The surface this binder covered was mostly β-strand, bordered by loops, with leucine, tyrosine and proline side chains lying among charged ones. It belonged to an HNH endonuclease 5 domain-containing protein, and the sequence used here may represent just one domain of it. The binder was a helical minibinder of 84 residues. Every structure and binding effect described here was computed, not measured.

Target sequence: MNKGYERKELYPIENVLSKILSTSMKKKAEGSVDFDGDGINMASQRYKVFKEKGTVCSSCGLKGLYFAKERSGNARRYHFNLYGLNDEGEEVMMTKDHIVPKSLGGTNELSNYQTMCEPCNMAKGKQI

Starting binder: MSRLELARRQLALLSSDPLFARNFIERILGKRFIAKAGGKGREAIKAMVKAVVEELPPEVLKEIGREVFRRRIEELEEEERRRR

Predicted structure:
Amino acid sequence: MNKGYERKELYPIENVLSKILSTSMKKKAEGSVDFDGDGINMASQRYKVFKEKGTVCSSCGLKGLYFAKERSGNARRYHFNLYGLNDEGEEVMMTKDHIVPKSLGGTNELSNYQTMCEPCNMAKGKQI
Amino acid sequence: MSRLELARRQLALLSSDPLFARNFIERILGKRFIAKAGGKGREAIKAMVKAVVEELPPEVLKEIGREVFRRRIEELEEEERRRR
Repeated sequence: MNKGYERKELYPIENVLSKILSTSMKKKAEGSVDFDGDGINMASQRYKVFKEKGTVCSSCGLKGLYFAKERSGNARRYHFNLYGLNDEGEEVMMTKDHIVPKSLGGTNELSNYQTMCEPCNMAKGKQI
Repeated sequence: MSRLELARRQLALLSSDPLFARNFIERILGKRFIAKAGGKGREAIKAMVKAVVEELPPEVLKEIGREVFRRRIEELEEEERRRR
């Protein structure tokens, strides 16, 4: 599902998650890692969530399969989005999700996040 | 990215990402077997396919995946030629 992103390439999950900047913490001003000529902010918390909490939806078990290097039409820099495939073979985006919602006092700490596919996350956010 | 471009990139992933190959083949076989069973026994079929895929050598999984994607790419190329 191409949601208005300009996509350059697909990458194995481990090729992306192995480049998170946990080993380069003293280079905060250089939070960008090169991927085939494009610098990507690998200090973003979203990638740490996928690495530490896994790449499988916590709600429905949908497996993430690959990262796509892509950007929205107005952005200068590329980033990675993680995708799985539904039963029809269509891409489903994986997101980070607050375990305890912010409205109930949940934090933005890594410990309060889990991996969730976009459909499950949207359904959770609309529950009353 | 077009559906044809996506399929070509996914094919390239098969040779470089064993996790993708295994998970993709598990999904394709599961879907096919469930359809042959008329939708019956979905959960049992998924579990059986998962177990079988976990036991197959990586080179066999890659060969199956290449055949699936080759046919998929041929279908998409034909569709593209017919568009006006």

In the starting model, the binder's first helix lay against the target's Glu9 to Pro12 stretch and also reached Tyr66 and Glu91. Its second helix met the target's Lys63, Leu65 and Tyr66, along with Leu85 to Asp87. Each design below was made from the baseline, meaning the best design up to that point, and was compared with it.

The first design carried L6E/N23E, and predicted binding suffered badly. The binder's Leu6 had rested against the target's Glu91, while its Asn23 had hydrogen-bonded to the target's Lys63 and touched Leu65. The variant could not be placed on the target with confidence. A glutamate beside Glu91 could have caused charge repulsion, but with two simultaneous mutations, neither could be singled out.

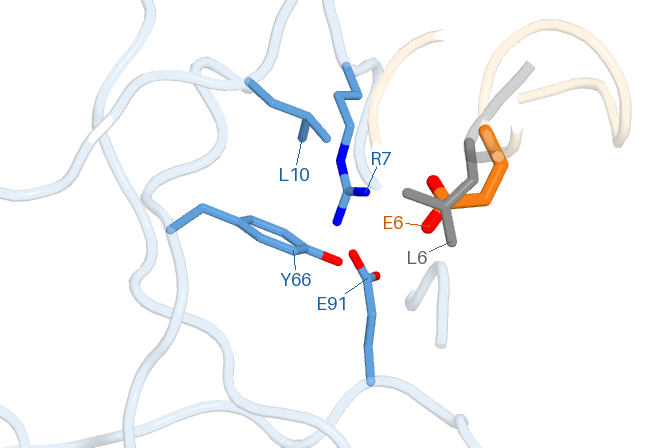
L6E overlaid on the earlier pose, with the old side chain in gray, the new one in orange, and the target's Arg7, Leu10, Tyr66 and Glu91 in blue. Here and below, any dashes link polar atoms that lie close in one sampled model; the discussion ignores those that don't recur across predictions.

The consequence of R27L was stronger predicted binding. In the binder's second helix, Arg27 had hydrogen-bonded to the target backbone at Leu85 and Asn86 and formed a salt bridge with Asp87. Leucine gave all that up and only grazed Leu85, so the contacts did not explain the gain. Possibly those polar bonds had not repaid the cost of pinning down a long, well-hydrated side chain. This design became the baseline.

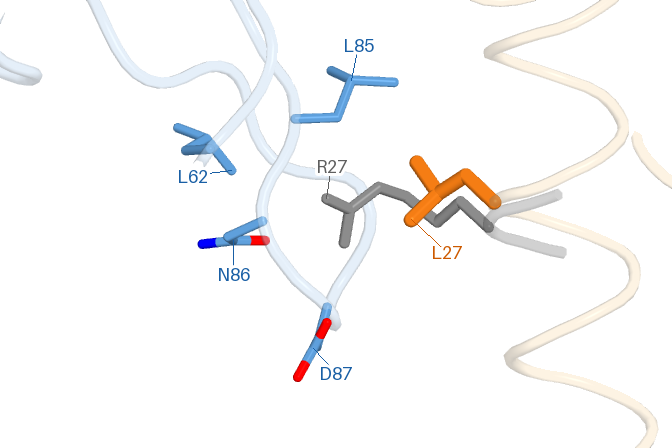
R27L beside the target's Leu62, Leu85, Asn86 and Asp87.

The Q10I design was severely impaired in modelled binding. Gln10, in the binder's first helix, had lain against the target's Tyr66 and hydrogen-bonded to it. Isoleucine has no polar group on its side chain to make that bond, which may be why no reliable binding arrangement emerged.

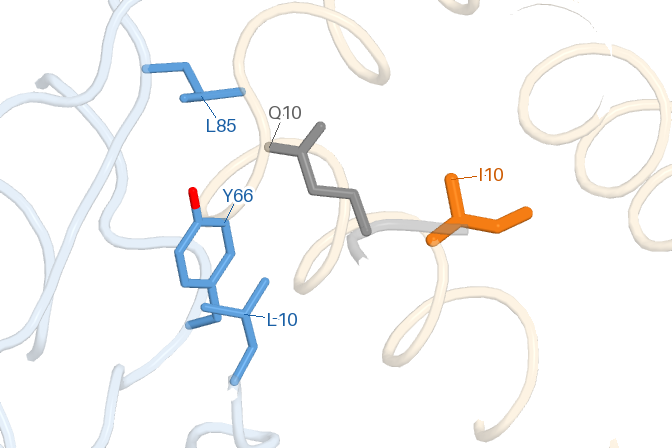
Q10I overlaid on the earlier pose, with the target's Leu10, Tyr66 and Leu85.

Modelling L27E/K31E suggested essentially unchanged binding to the target. At binder position 27, a light touch on the target's Leu85 gave way to contact with Leu62. The binder's Lys31 had hydrogen-bonded to the backbone of the target's Asp87, whereas Glu31 only brushed that residue. This end of the second helix seemed tolerant of quite different chemistry, although the two mutations might have offset each other. Neither was kept.

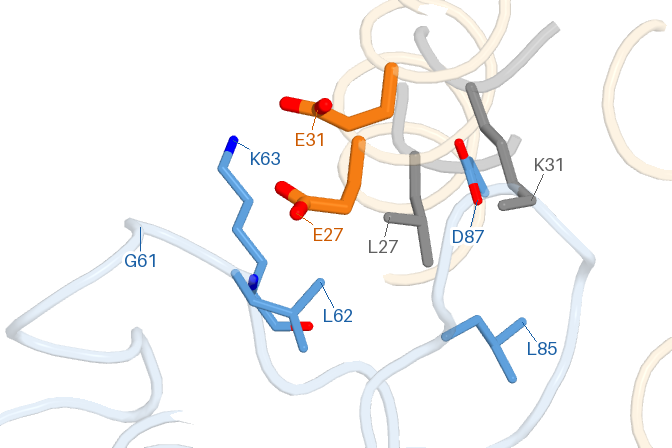
L27E/K31E, with the earlier binder overlaid on the new pose, near the target's Leu62, Lys63, Leu85 and Asp87.

With L6E/D17E, the binder was predicted to hold the target far less tightly. Its Leu6 had met the target's Glu91, and its Asp17, in the loop between the first two helices, had sat against the target's Pro12. The variant's placement was too uncertain to read new contacts from. L6E had now appeared in two poor designs, though each time with a partner that could have been responsible.

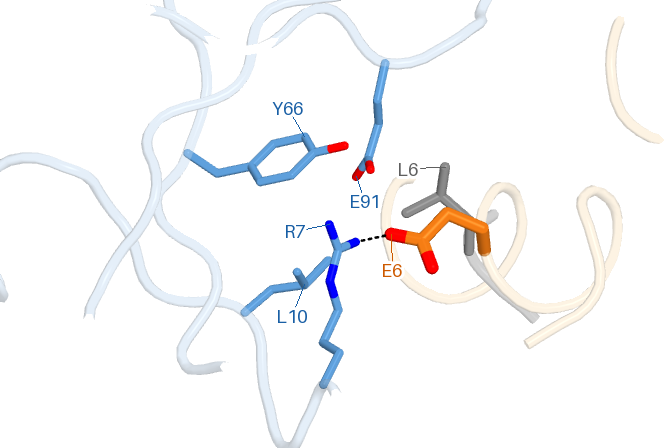
L6E among the target's Arg7, Leu10, Tyr66 and Glu91.

Between the baseline and the Q10F design, the better predicted binder was the baseline, by a wide margin. A phenylalanine can in principle stack against a ring such as the target's Tyr66, but no convincing complex formed in the model. Both an aliphatic and an aromatic replacement had now fared badly, suggesting that hydrophobic surface could not stand in for the hydrogen bond made by the binder's Gln10.

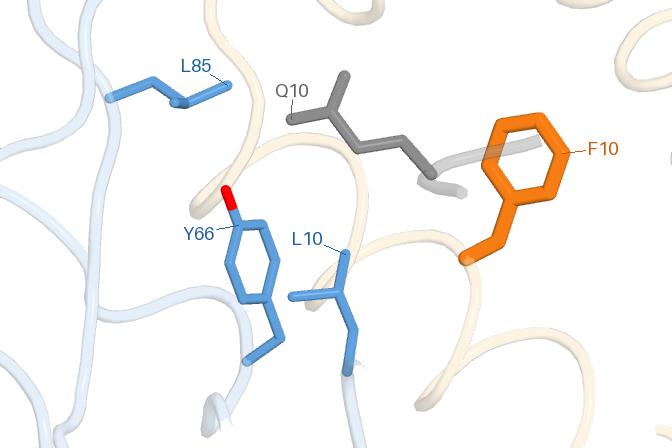
Q10F superimposed on the earlier pose, next to the target's Leu10, Tyr66 and Leu85.

As for L6D/R72Y, computed binding fell sharply. The first mutation put a short acid where the binder's Leu6 had touched the target's Glu91. The second put a bulky ring in the binder's fourth helix, where Arg72 had just reached the target's Gly89. Like charges near Glu91 were again a plausible problem, but the model gave no dependable placement, and the tyrosine could also have contributed.

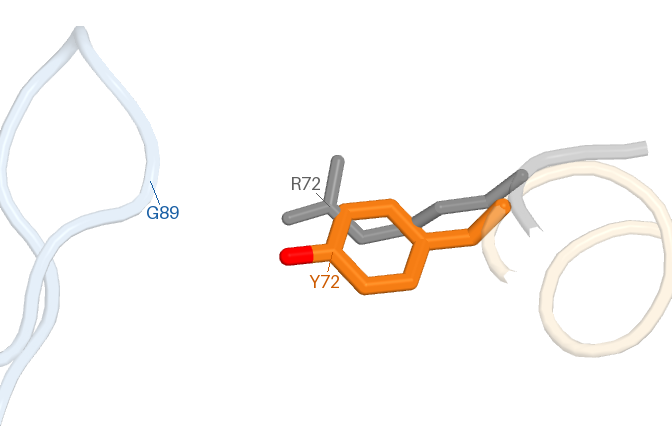
R72Y overlaid on the earlier pose, near the target's Gly89.

R9I led to greatly weakened predicted binding. From the binder's first helix, Arg9 had hydrogen-bonded to the backbone of the target's Lys8, formed a salt bridge with Glu9 and leaned on Leu10. Isoleucine could supply neither polar interaction with this strand, a likely reason why the model found no trustworthy position for the binder.

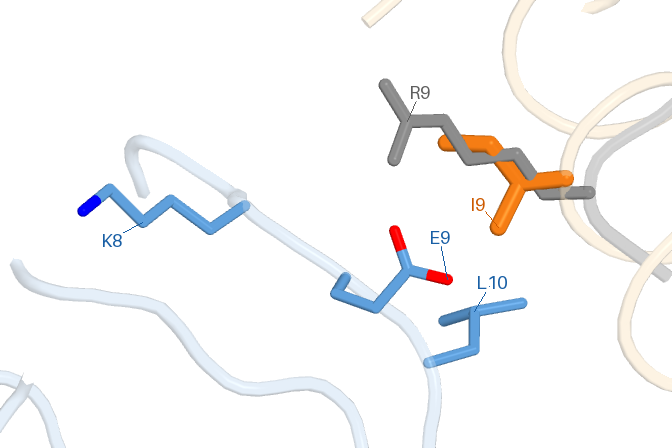
R9I alongside the target's Lys8, Glu9 and Leu10.

In terms of predicted binding, the R72K design was improved. Lysine kept the positive charge in the binder's fourth helix while replacing arginine's broad guanidinium group with a compact amine. Both side chains made only glancing contact with the target's Gly89, so the contacts offered no clear reason for the improvement. R72K joined R27L in the baseline.

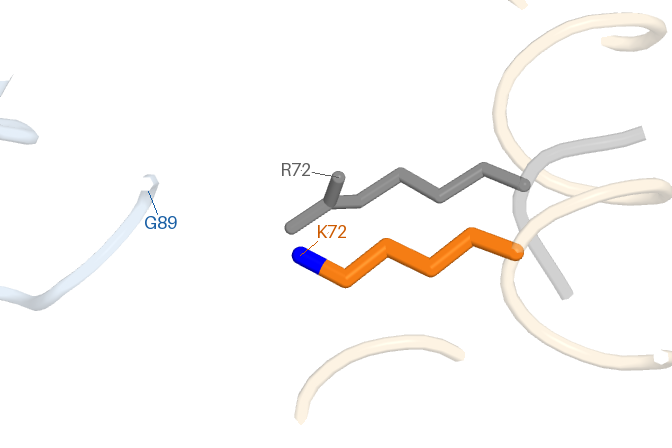
R72K near the target's Gly89.

Modelling R9P pointed to much poorer binding. Proline still touched the target's Leu10, but the salt bridge to Glu9 and the hydrogen bond to the Lys8 backbone were gone. Elsewhere, the binder's Lys50 came close to the target's Lys63, bringing two positive charges together. Proline also lacks the backbone NH that a helix uses for its own hydrogen bonds, so it may have distorted the binder's first helix as well.

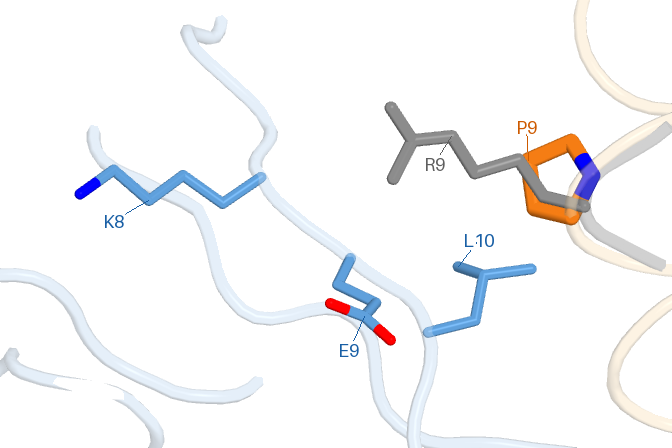
R9P with the target's Lys8, Glu9 and Leu10.

With L6Y/K31A, the modelled binder appeared to grip the target much less tightly. Tyrosine replaced the binder's Leu6 beside the target's Glu91, and alanine removed the lysine side chain that had reached the backbone of the target's Asp87. The resulting complex was too uncertain to interpret. A large ring might not have fitted where leucine did, though this design alone could not separate the two mutations.

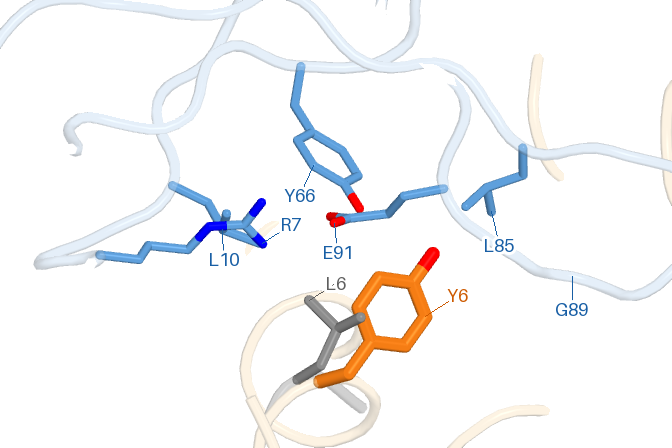
L6Y overlaid on the earlier pose, among the target's Arg7, Leu10, Tyr66, Leu85 and Glu91.

Of the baseline and the I28V/K31A design, the better predicted binder was the new design. Position 28, in the binder's second helix, had no lasting contact with the target as either isoleucine or valine. Ala31 still lay against the target's Asp87 but lost the backbone hydrogen bond. These contacts did not account for the gain, and neither mutation could take the credit alone. The result did make L6Y the likelier culprit in the previous design. Both I28V and K31A were carried into the baseline.

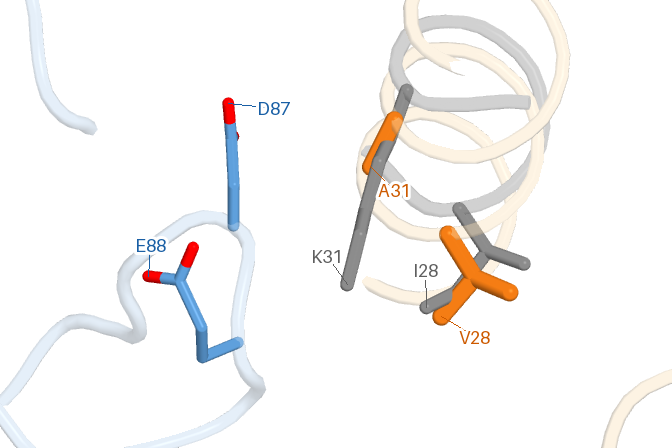
I28V/K31A with the target's Asp87 and Glu88.

In the case of F20M, predicted binding suffered heavily. Phe20, in the binder's second helix, had covered both Leu65 and Tyr66 of the target, whereas methionine reached only Leu65. New contacts from the binder's Leu27 to the target's Leu65, and from its Ala31 to the target's Glu88, did not compensate. A flat, rigid ring probably spanned this hydrophobic patch better than a thin, flexible chain could.

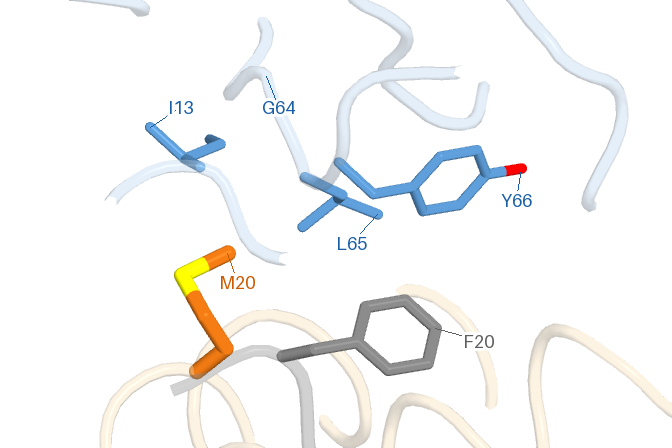
F20M beside the target's Ile13, Gly64, Leu65 and Tyr66.

The result of N23L was a steep loss of computed binding. Leucine might have suited the target's Leu65, which the binder's Asn23 had touched, but it could not reproduce the amide's hydrogen bond to the target's Lys63. No credible binding mode remained. The earlier design containing N23E had also done poorly, which was consistent with a preference for asparagine, although it had carried L6E too.

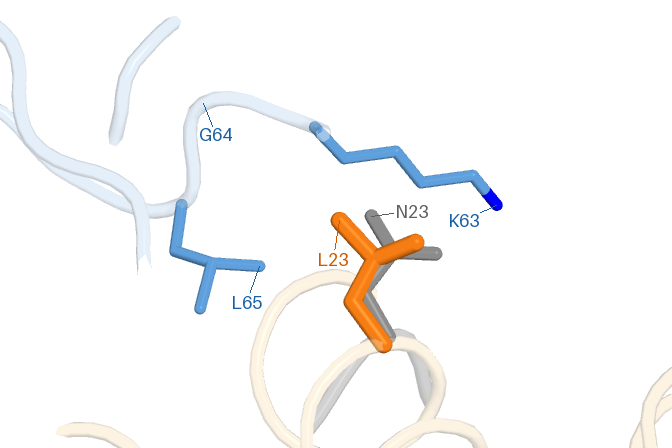
N23L superimposed on the earlier pose, with the target's Lys63, Gly64 and Leu65.

Binding-wise, the L13Q design was predicted to be badly impaired. Leu13, in the binder's first helix, had nestled against the rings of the target's Pro12 and Tyr66. With glutamine, the binder's position on the target became uncertain. Burying an amide against largely nonpolar surfaces means shedding water with little in return, which may explain the loss.

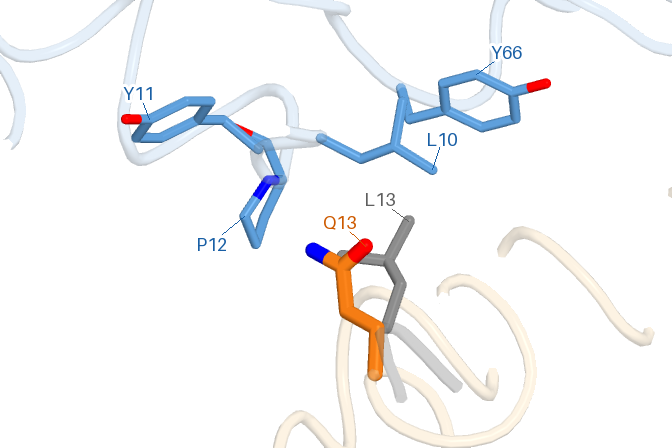
L13Q among the target's Leu10, Tyr11, Pro12 and Tyr66.

Modelling L6E by itself suggested far poorer binding to the target. Once again, replacing the binder's Leu6 beside the target's Glu91 left no reliable complex, and this time there was no second mutation to blame. L6E could therefore have accounted for both earlier pairs that contained it, though that did not clear its partners. Charge repulsion would fit the acids, but the poor tyrosine design suggested that leucine's size and nonpolar character mattered too.

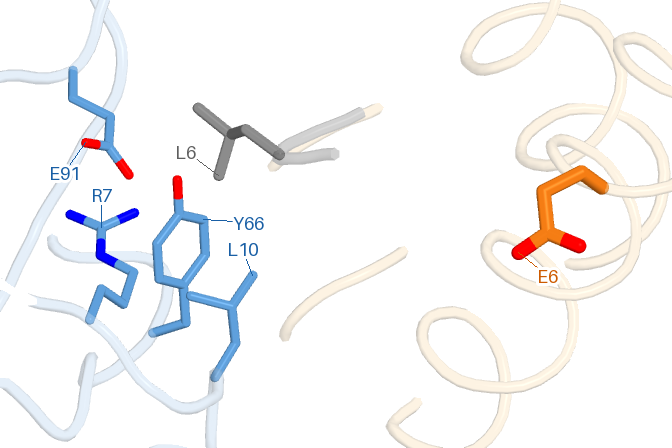
L6E laid onto the earlier pose, near the target's Arg7, Leu10, Tyr66 and Glu91.

With R9H, the binder was expected to bind far less tightly, and it could not be confidently positioned. Histidine can form hydrogen bonds, but it is shorter than arginine and mostly uncharged at neutral pH. It probably could not both reach the target's Lys8 backbone and pair with Glu9. Isoleucine, proline and histidine all lacked arginine's combination of length and charge.

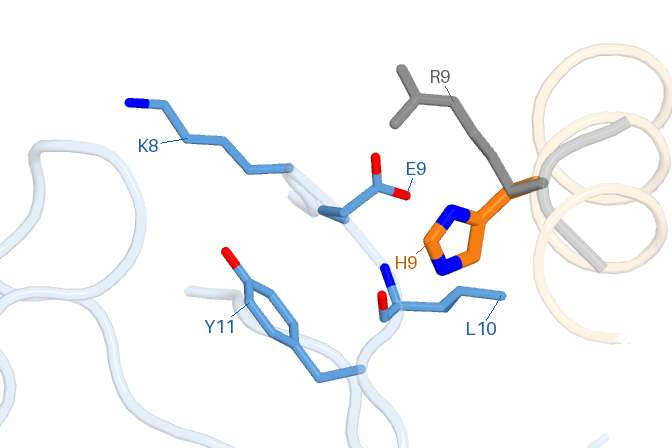
R9H overlaid on the earlier pose, along the target's Lys8, Glu9, Leu10 and Tyr11.

Between the baseline and the design carrying only D17E, the prediction strongly favored the baseline. Glutamate kept the charge of the binder's Asp17 and still rested on the target's Pro12, so the contacts left the drop unexplained. Aspartate often stabilizes turns and helix starts by bonding to nearby backbone, and an extra methylene might have disturbed such a role in this loop.

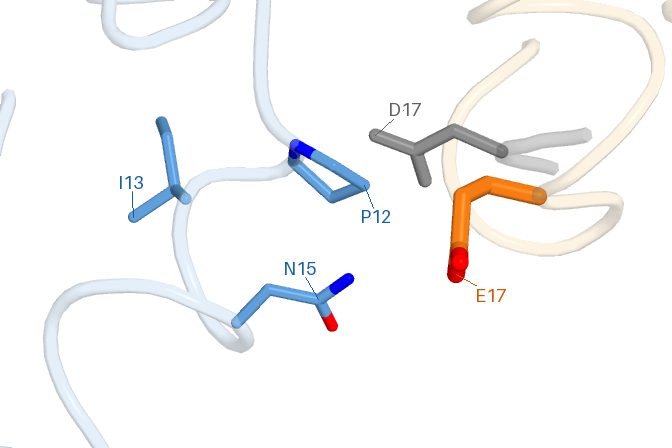
D17E next to the target's Pro12, Ile13 and Asn15.

When it came to F24L, predicted binding suffered, though less severely than with F20M. Phe24, in the binder's second helix, had pressed against the target's Leu85, which the smaller leucine scarcely reached. Both side chains are hydrophobic, so the loss probably reflected the ring's greater size and reach.

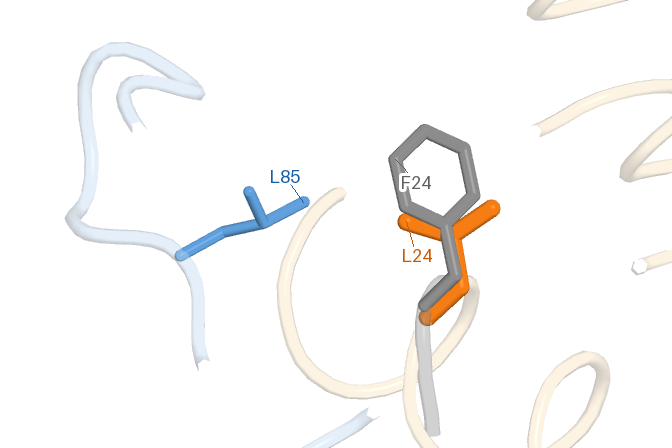
F24L beside the target's Leu85.

The best design overall carried R27L/I28V/K31A/R72K. Its predicted binding was far better than that of the starting binder, and its interface was modelled with confidence. It kept the main contacts around the target's Tyr66, while the binder's Leu27 lay against the target's Leu85 and its Arg42, in the third helix, formed a salt bridge with the target's Asp87.

Final binder: MSRLELARRQLALLSSDPLFARNFIELVLGARFIAKAGGKGREAIKAMVKAVVEELPPEVLKEIGREVFRRKIEELEEEERRRR

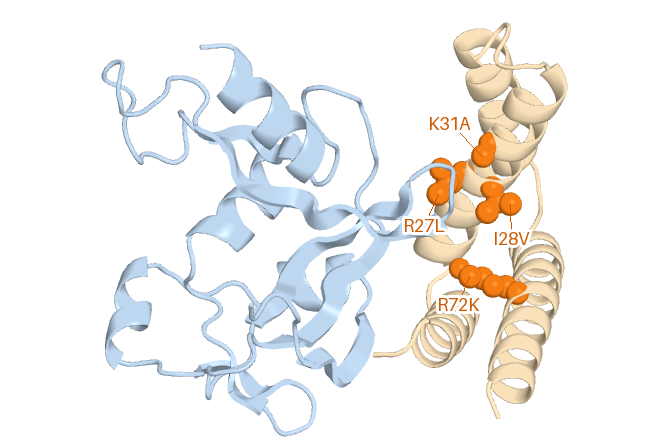
The whole final complex, with the target in pale blue, the binder in pale orange and the side chains that differ from the start as orange spheres.

Taken together, the predictions favored a binder that covered the target's strands with well-fitted hydrophobic side chains: Leu13 on the target's Pro12 and Tyr66, Phe20 across Leu65 and Tyr66, Phe24 on Leu85, and Leu6 beside Glu91. They also favored specific polar partners, with the binder's Arg9 engaging the target's Lys8 backbone and Glu9, its Gln10 bonding to Tyr66 and its Asn23 bonding to Lys63. In the binder's loop, the short Asp17 was preferred to glutamate.

The changes to avoid, by these predictions, were acids and probably bulky rings at binder position 6, a polar residue at 13, nonaromatic replacements at 20 and 24, and anything that removed the polar bonds at 9, 10 or 23. The room for improvement lay at the rim, near the target's Leu85 to Gly89, where the favored designs carried smaller, uncharged side chains at binder positions 27, 28 and 31 and a lysine at 72.